# Substitutions in an antibody Fv against a TetR family regulator

The target was a TetR family transcriptional regulator from Pseudomonadota.

Target sequence: MQRVALQDKRENLQQALLRVIARDGIEQATVRNIAAEANINPAAISYAFAGKDELMMSLHLALQADVHDVITQAVKACSTIEEAIAKMAKAYFEHTVRDPDRQRAHMELTLSALARVESREIAKMQYEGYIKQLVDAVSQLDDGCISKADITAIARLGLAIMDGVIIQYLSTHNLSACKKTLNLGIALLVNHCKLLKEQ

Starting Fv, with VH and VL each numbered sequentially: VH: QVQLVQSGAEVKKPGASVKVSCKASGYNFGWFVINWVRQAPGQGLEWMGWIIPGEGESDYAQKVQGRVTMTADTSTSTAYMDLRSLRSDDTAVYYCARPGSLVDGVLEPVWGQGTTVTVSS VL: DIVMTQTPLSLSVTPGQPASISCKSSQSLVNGKNMVYLYWYLQKPGQPPQLLIYEASNRVSGVPDRFSGSGSGTDFTLKISRVEAEDVGIYYCMQDLHEPDTFGQGTKVEIK

Predicted structure:
């Protein structure tokens, strides 16, 4: 009973925080503004979270889980590495286009975590988690033709390309140009995989 | 143990100021709201305002707006309530209180012991 | 400000008899997640208030079963099934959904 009620209160506050950041930016994520967004008394925030850092972290982890789910669904029916690279990149880009303000909020949370010693590990774990997921997905589709080190390099490069394309989309809103850049990035990654397989 | 310990009783003349302290221990002081509530002799409880110590944000009851300032010093885990231009009807016991929380298992609000302020001519 | 109206303001009760206190708010104390922001306090002479009931109906640990809270929306009730000598004091309802936090006027409970 109490645990179910606590989880509901935590989720309400997470969503309120997300709406504040997505609308007004992370600098406006004060206790007063979060409480107003959730339609609760500011005193009620400390009922569900031990600190502002915990609330920020819980939202950040929830957004990371959403990205992991997008990637998992994208590769579910893939039979080749080349197909997986294309589908993961396109799914993640579409995830951004569907709700750019939410994706910007996620990036603000990452940068905010970097700014403080007590939370830097959250951003490190985020990227290590993404790399692990990408390496696992590619490795499951490889017949042992590509070394683990090369698979990891492909995953790191793919993530770097996606971060670059996403920030350019959020900055310019130029869907056509960003799709062209995305497709070029996919082609380069796929061609590199083919070269590694050919020895 | 979560505790709030308040400063001692004060006797003041009309027009003076009083500053009541509330020292907290046993929890994340900057995160929890501190409410200030007073009770005049023979009267009910009257909310005066709150402060969020870590952010310094506060809000005051309209009846005392303009005469009260609530502050906090996170380095000493102490909240302060400064009430100025005292009147005889400010004679009361002043309490600080922290809300309850499921996070630390202290489900009841924690109240300070109260500080009696007597304003007499 | 949200007005909290208690009735009666005073009760004189024979030991072992029931008591009932009503609290009515000027606005709903239930939010969109069906959480209820109504609390009952007992203040014994010379002590700070102590919480008896949170979220309208939940007893705080250690509060005897003879205390029960009920209600939703704007109308709330505290019942004491059998009043004992230790129950003497002033009972307050309080809300903290709408700023500012507000208390009812108090109900003084005495033993006859």

All structures and binding effects were computed, and would need to be confirmed by experiment.

## CDR-H3 and the neighboring loops

It was through phenylalanine in place of VH Leu107 that the binder was first modified, and its predicted affinity rose sharply. The leucine, in CDR-H3, had made no lasting contact, whereas the phenylalanine rested against target Tyr47, a pairing that plausibly suited the two aromatic rings. Elsewhere, VH Asp59 gained a salt bridge to target Arg32 and CDR-L1 reached target Ala5 and Asn39, while VH Glu55 lost its bridge to target Lys52. This variant became the running best.

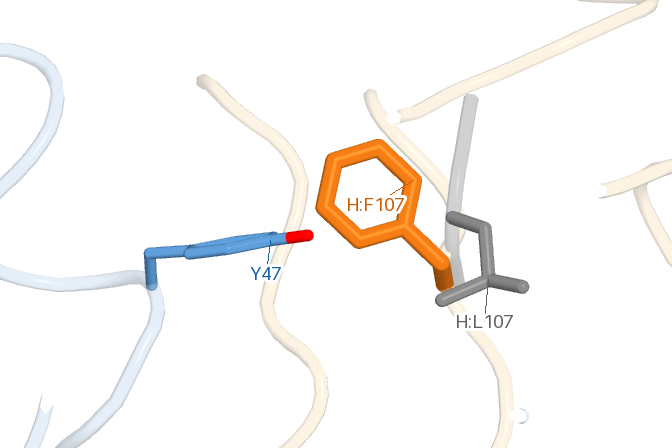
Phenylalanine (orange) in place of VH Leu107 (gray), with target Tyr47 in blue. The close-ups each come from a single predicted structure, whose polar contacts are dashed; the description keeps to bonds found in a majority of the models.

Modeling suggested that, with valine in place of VH Leu102 and glutamine in place of VL Asp96, the binder lost affinity. Valine preserved the contacts with target Leu6 and Tyr47, including the backbone hydrogen bond. The CDR-L3 glutamine lay against target Asn41 and Ala43, where aspartate had only grazed Asn41 and Ala44. However, VH Asp59 lost its salt bridge and VL Leu97 left target Ile40, which may have outweighed the gains. Neither substitution was kept.

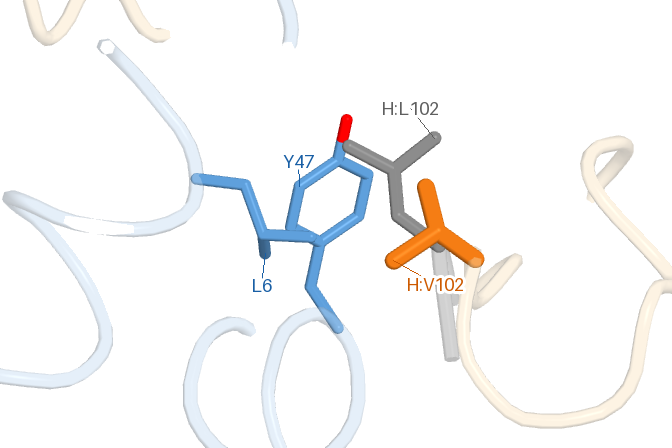
Valine in place of VH Leu102, with target Leu6 and Tyr47.

Aspartate in place of VH Glu57, together with tyrosine in place of VL Asn34, made the Fv bind better in the prediction. The shorter acid in CDR-H2 retained the salt bridge to target Arg32. In CDR-L1, asparagine had touched only target Ala5, whereas the tyrosine spread across Val4, Ala5 and Asp8. Broader coverage of this helix was a plausible benefit, although the step did not separate the two substitutions. Both entered the running best.

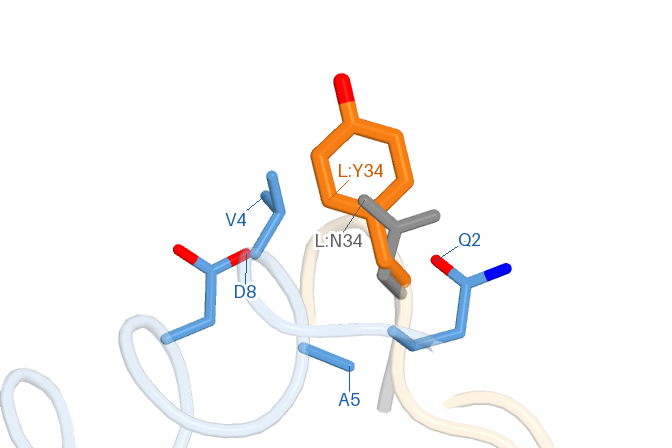
Tyrosine in place of VL Asn34, with target Gln2, Val4, Ala5 and Asp8.

## The loops facing target residues 30 to 54

With glutamine in place of VH Trp31 and isoleucine in place of VL Tyr34, the modeled association seemed to deteriorate. The CDR-H1 tryptophan had nestled among target Val31, Ile45, Ser46 and Phe49 through Lys52, and had hydrogen-bonded to the Phe49 backbone. Glutamine instead formed hydrogen bonds with target Lys52 and Asp53, probably a poor exchange for so much packing. Isoleucine also gave up the tyrosine's contacts for target Asn12, so either substitution could have contributed. Both were discarded.

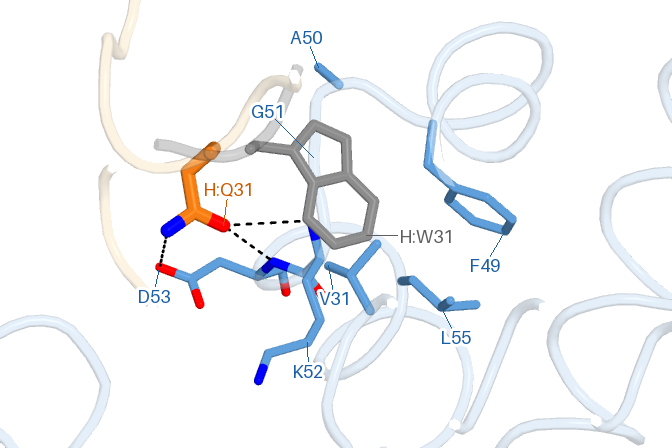
Glutamine in place of VH Trp31, with target Val31, Phe49 through Asp53, and Leu55.

Relative to the running best, a variant with leucine in place of VL Asp96 was predicted to bind about the same. The aspartate's hydrogen bond to target Tyr47 disappeared, and the leucine backbone bonded to target Asn41. One bond may have offset the other. The aspartate was retained.

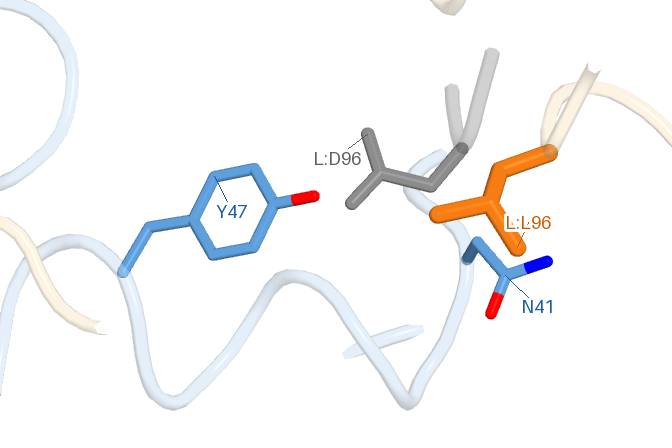
Leucine in place of VL Asp96, with target Asn41 and Tyr47.

When leucine was put in place of VH Glu55 and isoleucine in place of VL Asp96, computed affinity fell steeply. The glutamate had contacted target Thr30 and Val31, bonded to the Val31 backbone and paired with Lys52, while the aspartate had bonded to target Tyr47. Neither new residue could be placed reliably, so no new contacts could explain the result. Because VL position 96 had tolerated leucine, suspicion fell on the loss of VH Glu55, although isoleucine might have behaved differently. The pair was dropped.

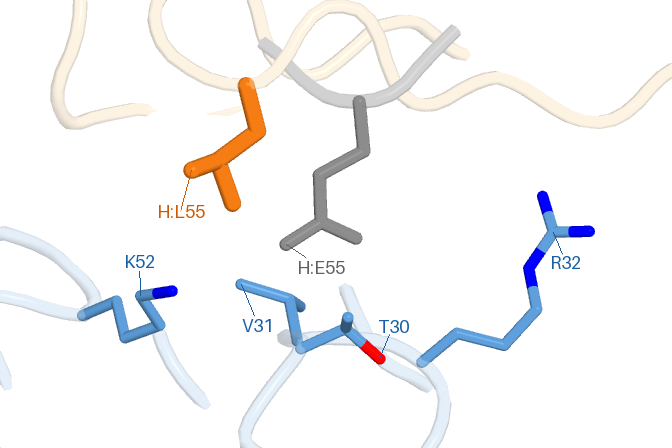
Leucine in place of VH Glu55, with target Thr30, Val31, Arg32 and Lys52.

The binder was next modified through serine in place of VH Phe32 and valine in place of VH Leu102, and its predicted affinity dropped markedly. Serine replaced aromatic packing against target Ser46 with a hydrogen bond, while valine contacted target Leu6 and Tyr47 and kept the backbone bond. Target Tyr47 also switched hydrogen-bond partners, from VL Tyr39 to VL Glu55. Removing the ring may have left a gap, but valine had also featured in an earlier unfavorable pair. Neither was adopted.

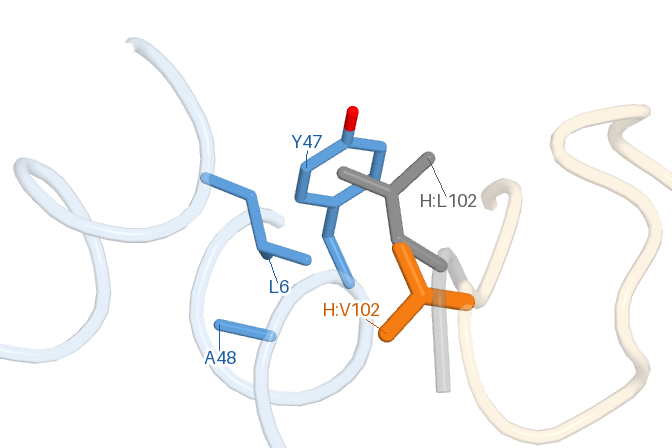
Valine in place of VH Leu102, with target Leu6, Tyr47 and Ala48.

Modeling indicated that, with tyrosine in place of VH Trp31, the binder lost a great deal of affinity. Of the tryptophan's partners, tyrosine reached only target Gly51 and Lys52, and the bond to the Phe49 backbone was gone. This single substitution implied that aromatic character was insufficient, and that the site favored the larger indole with its hydrogen-bond donor. Tryptophan stayed.

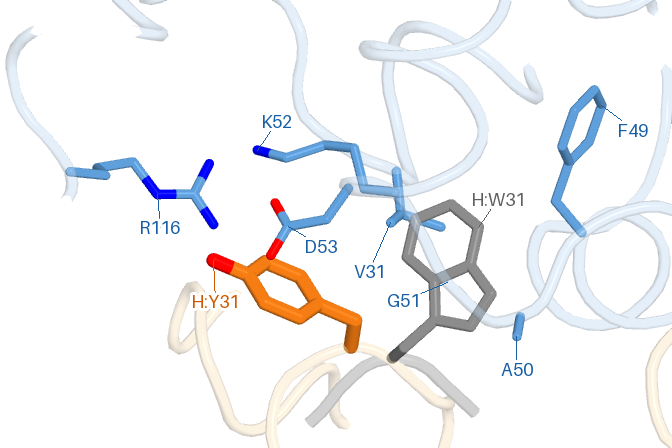
Tyrosine in place of VH Trp31, with target Val31, Phe49 through Asp53, and Arg116.

Leucine in place of VH Asn28, combined with tyrosine in place of VH Val103, made predicted binding worse. VH position 28 only skimmed target Ala50 and Gly51 in either form. The CDR-H3 valine had fitted against target Ala48, Phe49 and Ala50, whereas tyrosine kept only Ala50 of these, reaching Glu54 and hydrogen-bonding to Arg10. The compact side chain may have suited this surface better. The running best was unchanged.

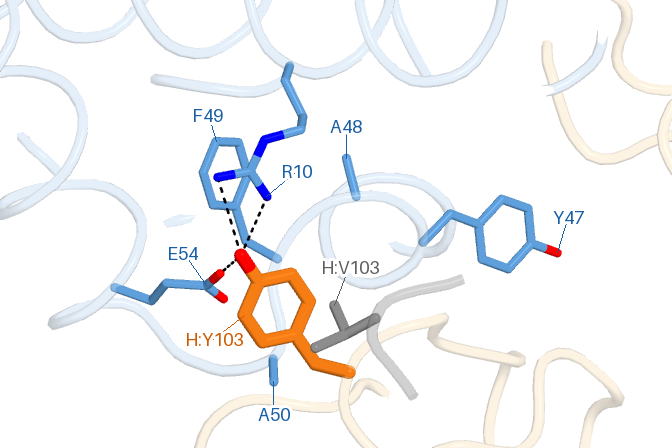
Tyrosine in place of VH Val103, with target Arg10, Tyr47 through Ala50, and Glu54.

With serine in place of VH Asn28 and leucine in place of VH Gly100, the computed association appeared to weaken. Serine remained peripheral, near target Ala50. Glycine had lain lightly beside target Ser46 and Tyr47, whereas leucine pressed against Tyr47, and VH Phe107 lost its contact there. The added side chain may have displaced a better partner for that ring. Both substitutions were set aside.

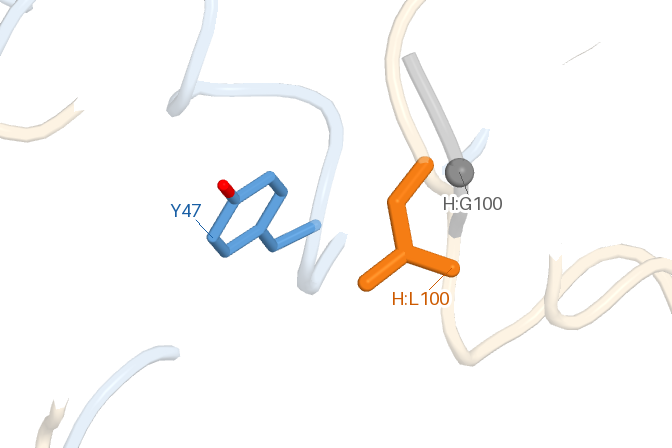
Leucine in place of VH Gly100, with target Tyr47.

Compared with the running best, an Fv with tyrosine in place of VH Phe32 was expected to bind much the same. Both rings leaned on target Ser46, and the added hydroxyl found no evident partner. Phenylalanine was kept.

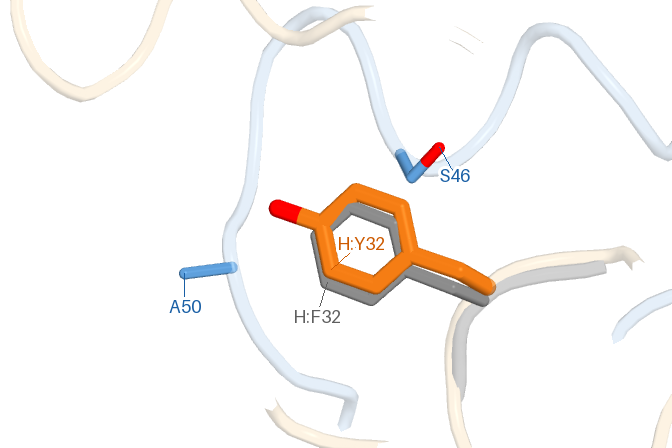
Tyrosine in place of VH Phe32, with target Ser46 and Ala50.

## Around the helix bearing target Pro42 and Tyr47

When arginine was introduced in place of VH Pro99 and tryptophan in place of VH Phe107, predicted affinity fell substantially. Arginine touched target Ala43, as proline had. Tryptophan made no persistent contact, so target Tyr47 lost its partner at that position, as well as its hydrogen bond with VL Tyr39. The indole may have been too bulky, or removing proline may have reshaped CDR-H3. Neither was carried forward.

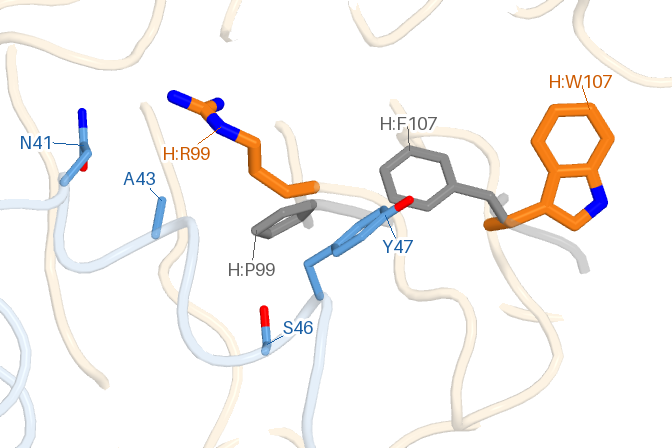
Arginine in place of VH Pro99 and tryptophan in place of VH Phe107, with target Asn41, Ala43, Ser46 and Tyr47.

Another step modified the binder through phenylalanine in place of VL Glu99, and its modeled affinity held roughly steady. The CDR-L3 glutamate had only brushed target Asn41, and phenylalanine found no stable partner. The salt bridge between VH Glu55 and target Lys52 lapsed with little apparent cost. The substitution was not retained.

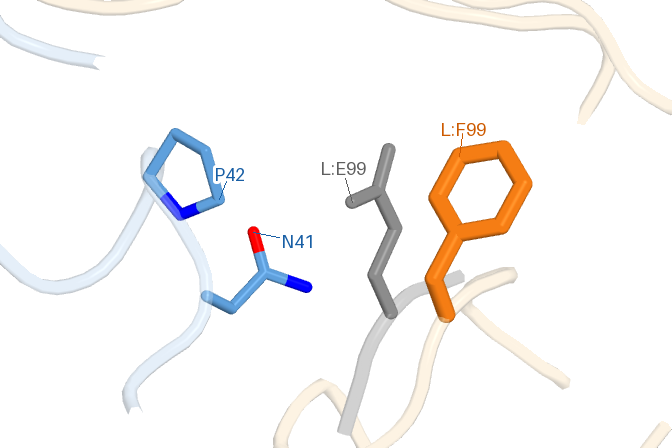
Phenylalanine in place of VL Glu99, with target Asn41 and Pro42.

Modeling suggested that, with serine in place of VL Asn58 and aspartate in place of VL Leu97, the binder approximately retained its affinity. The CDR-L2 serine hydrogen-bonded to target Arg3, where asparagine had had no regular contact. Aspartate lost the backbone bond that leucine had made with target Asn41. The effects may have canceled, and the running best stood.

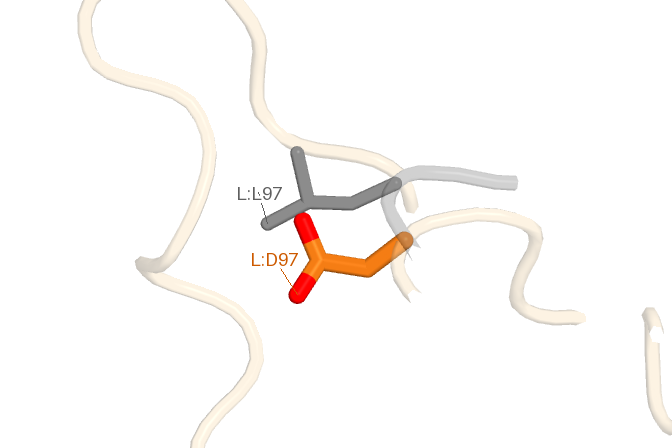
Aspartate in place of VL Leu97, with the earlier binder superimposed on the new pose and no target residue near enough to draw.

Glutamine in place of VH Trp50, together with leucine in place of VL Tyr39, made predicted binding better. The CDR-H2 tryptophan had lain against target Arg32 and Pro42, and the CDR-L1 tyrosine had contacted and hydrogen-bonded to target Tyr47. Both replacements scarcely met the target. However, VH Ile52 now reached target Arg32 and Pro42, and VL Asn31 bonded to the target Ala38 backbone, while other VH interactions with target Arg32, Ala48 and Lys52 were lost. Smaller side chains may have let neighboring residues settle closer, but the contacts did not clearly explain the gain. Both substitutions were kept.

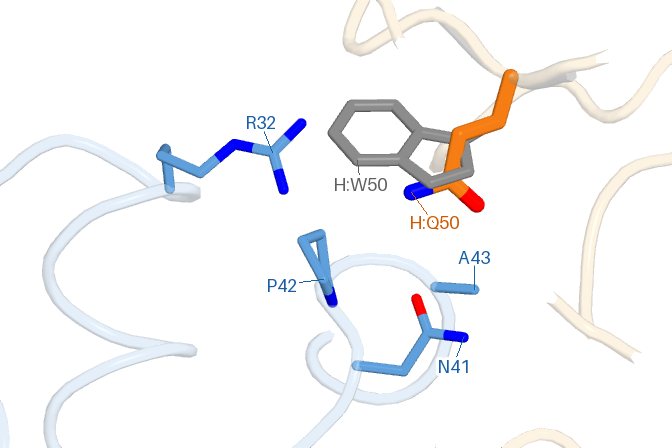
Glutamine in place of VH Trp50, with target Arg32, Asn41, Pro42 and Ala43.

## The interface as a whole

The best design overall carried VH Gln50, Asp57 and Phe107 with VL Tyr34 and Leu39, and was predicted to bind far better than the starting Fv.

Final sequence: VH: QVQLVQSGAEVKKPGASVKVSCKASGYNFGWFVINWVRQAPGQGLEWMGQIIPGEGDSDYAQKVQGRVTMTADTSTSTAYMDLRSLRSDDTAVYYCARPGSLVDGVFEPVWGQGTTVTVSS VL: DIVMTQTPLSLSVTPGQPASISCKSSQSLVNGKYMVYLLWYLQKPGQPPQLLIYEASNRVSGVPDRFSGSGSGTDFTLKISRVEAEDVGIYYCMQDLHEPDTFGQGTKVEIK

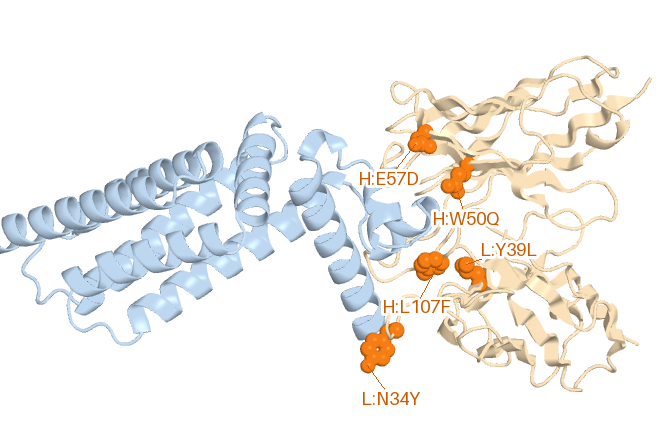
The final complex, with the target in pale blue, the binder in pale orange and side chains differing from the start as orange spheres.

The predictions most clearly favored tryptophan at VH 31, fitted between target Val31 and residues 45 to 52, and phenylalanine at VH 107, against target Tyr47. Paired substitutions gave more tentative support to an aromatic ring at VH 32, to VH Pro99, Gly100, Leu102 and Val103 in CDR-H3, and to VL Tyr34 on the target's N-terminal helix. The preferred design also placed VH Glu55 at the target Val31 backbone and matched acids to basic residues, with VH Asp57, VH Asp59 and VL Glu99 at target Arg32, and VL Glu55 at target Lys9.

VL positions 96, 97 and 99 tolerated some variation, and VH 50 and VL 39 jointly accepted smaller side chains. The predictions argued against shrinking VH Trp31 and, less directly, against removing the ring at VH 32, making VH 55 nonpolar or adding further bulk to CDR-H3.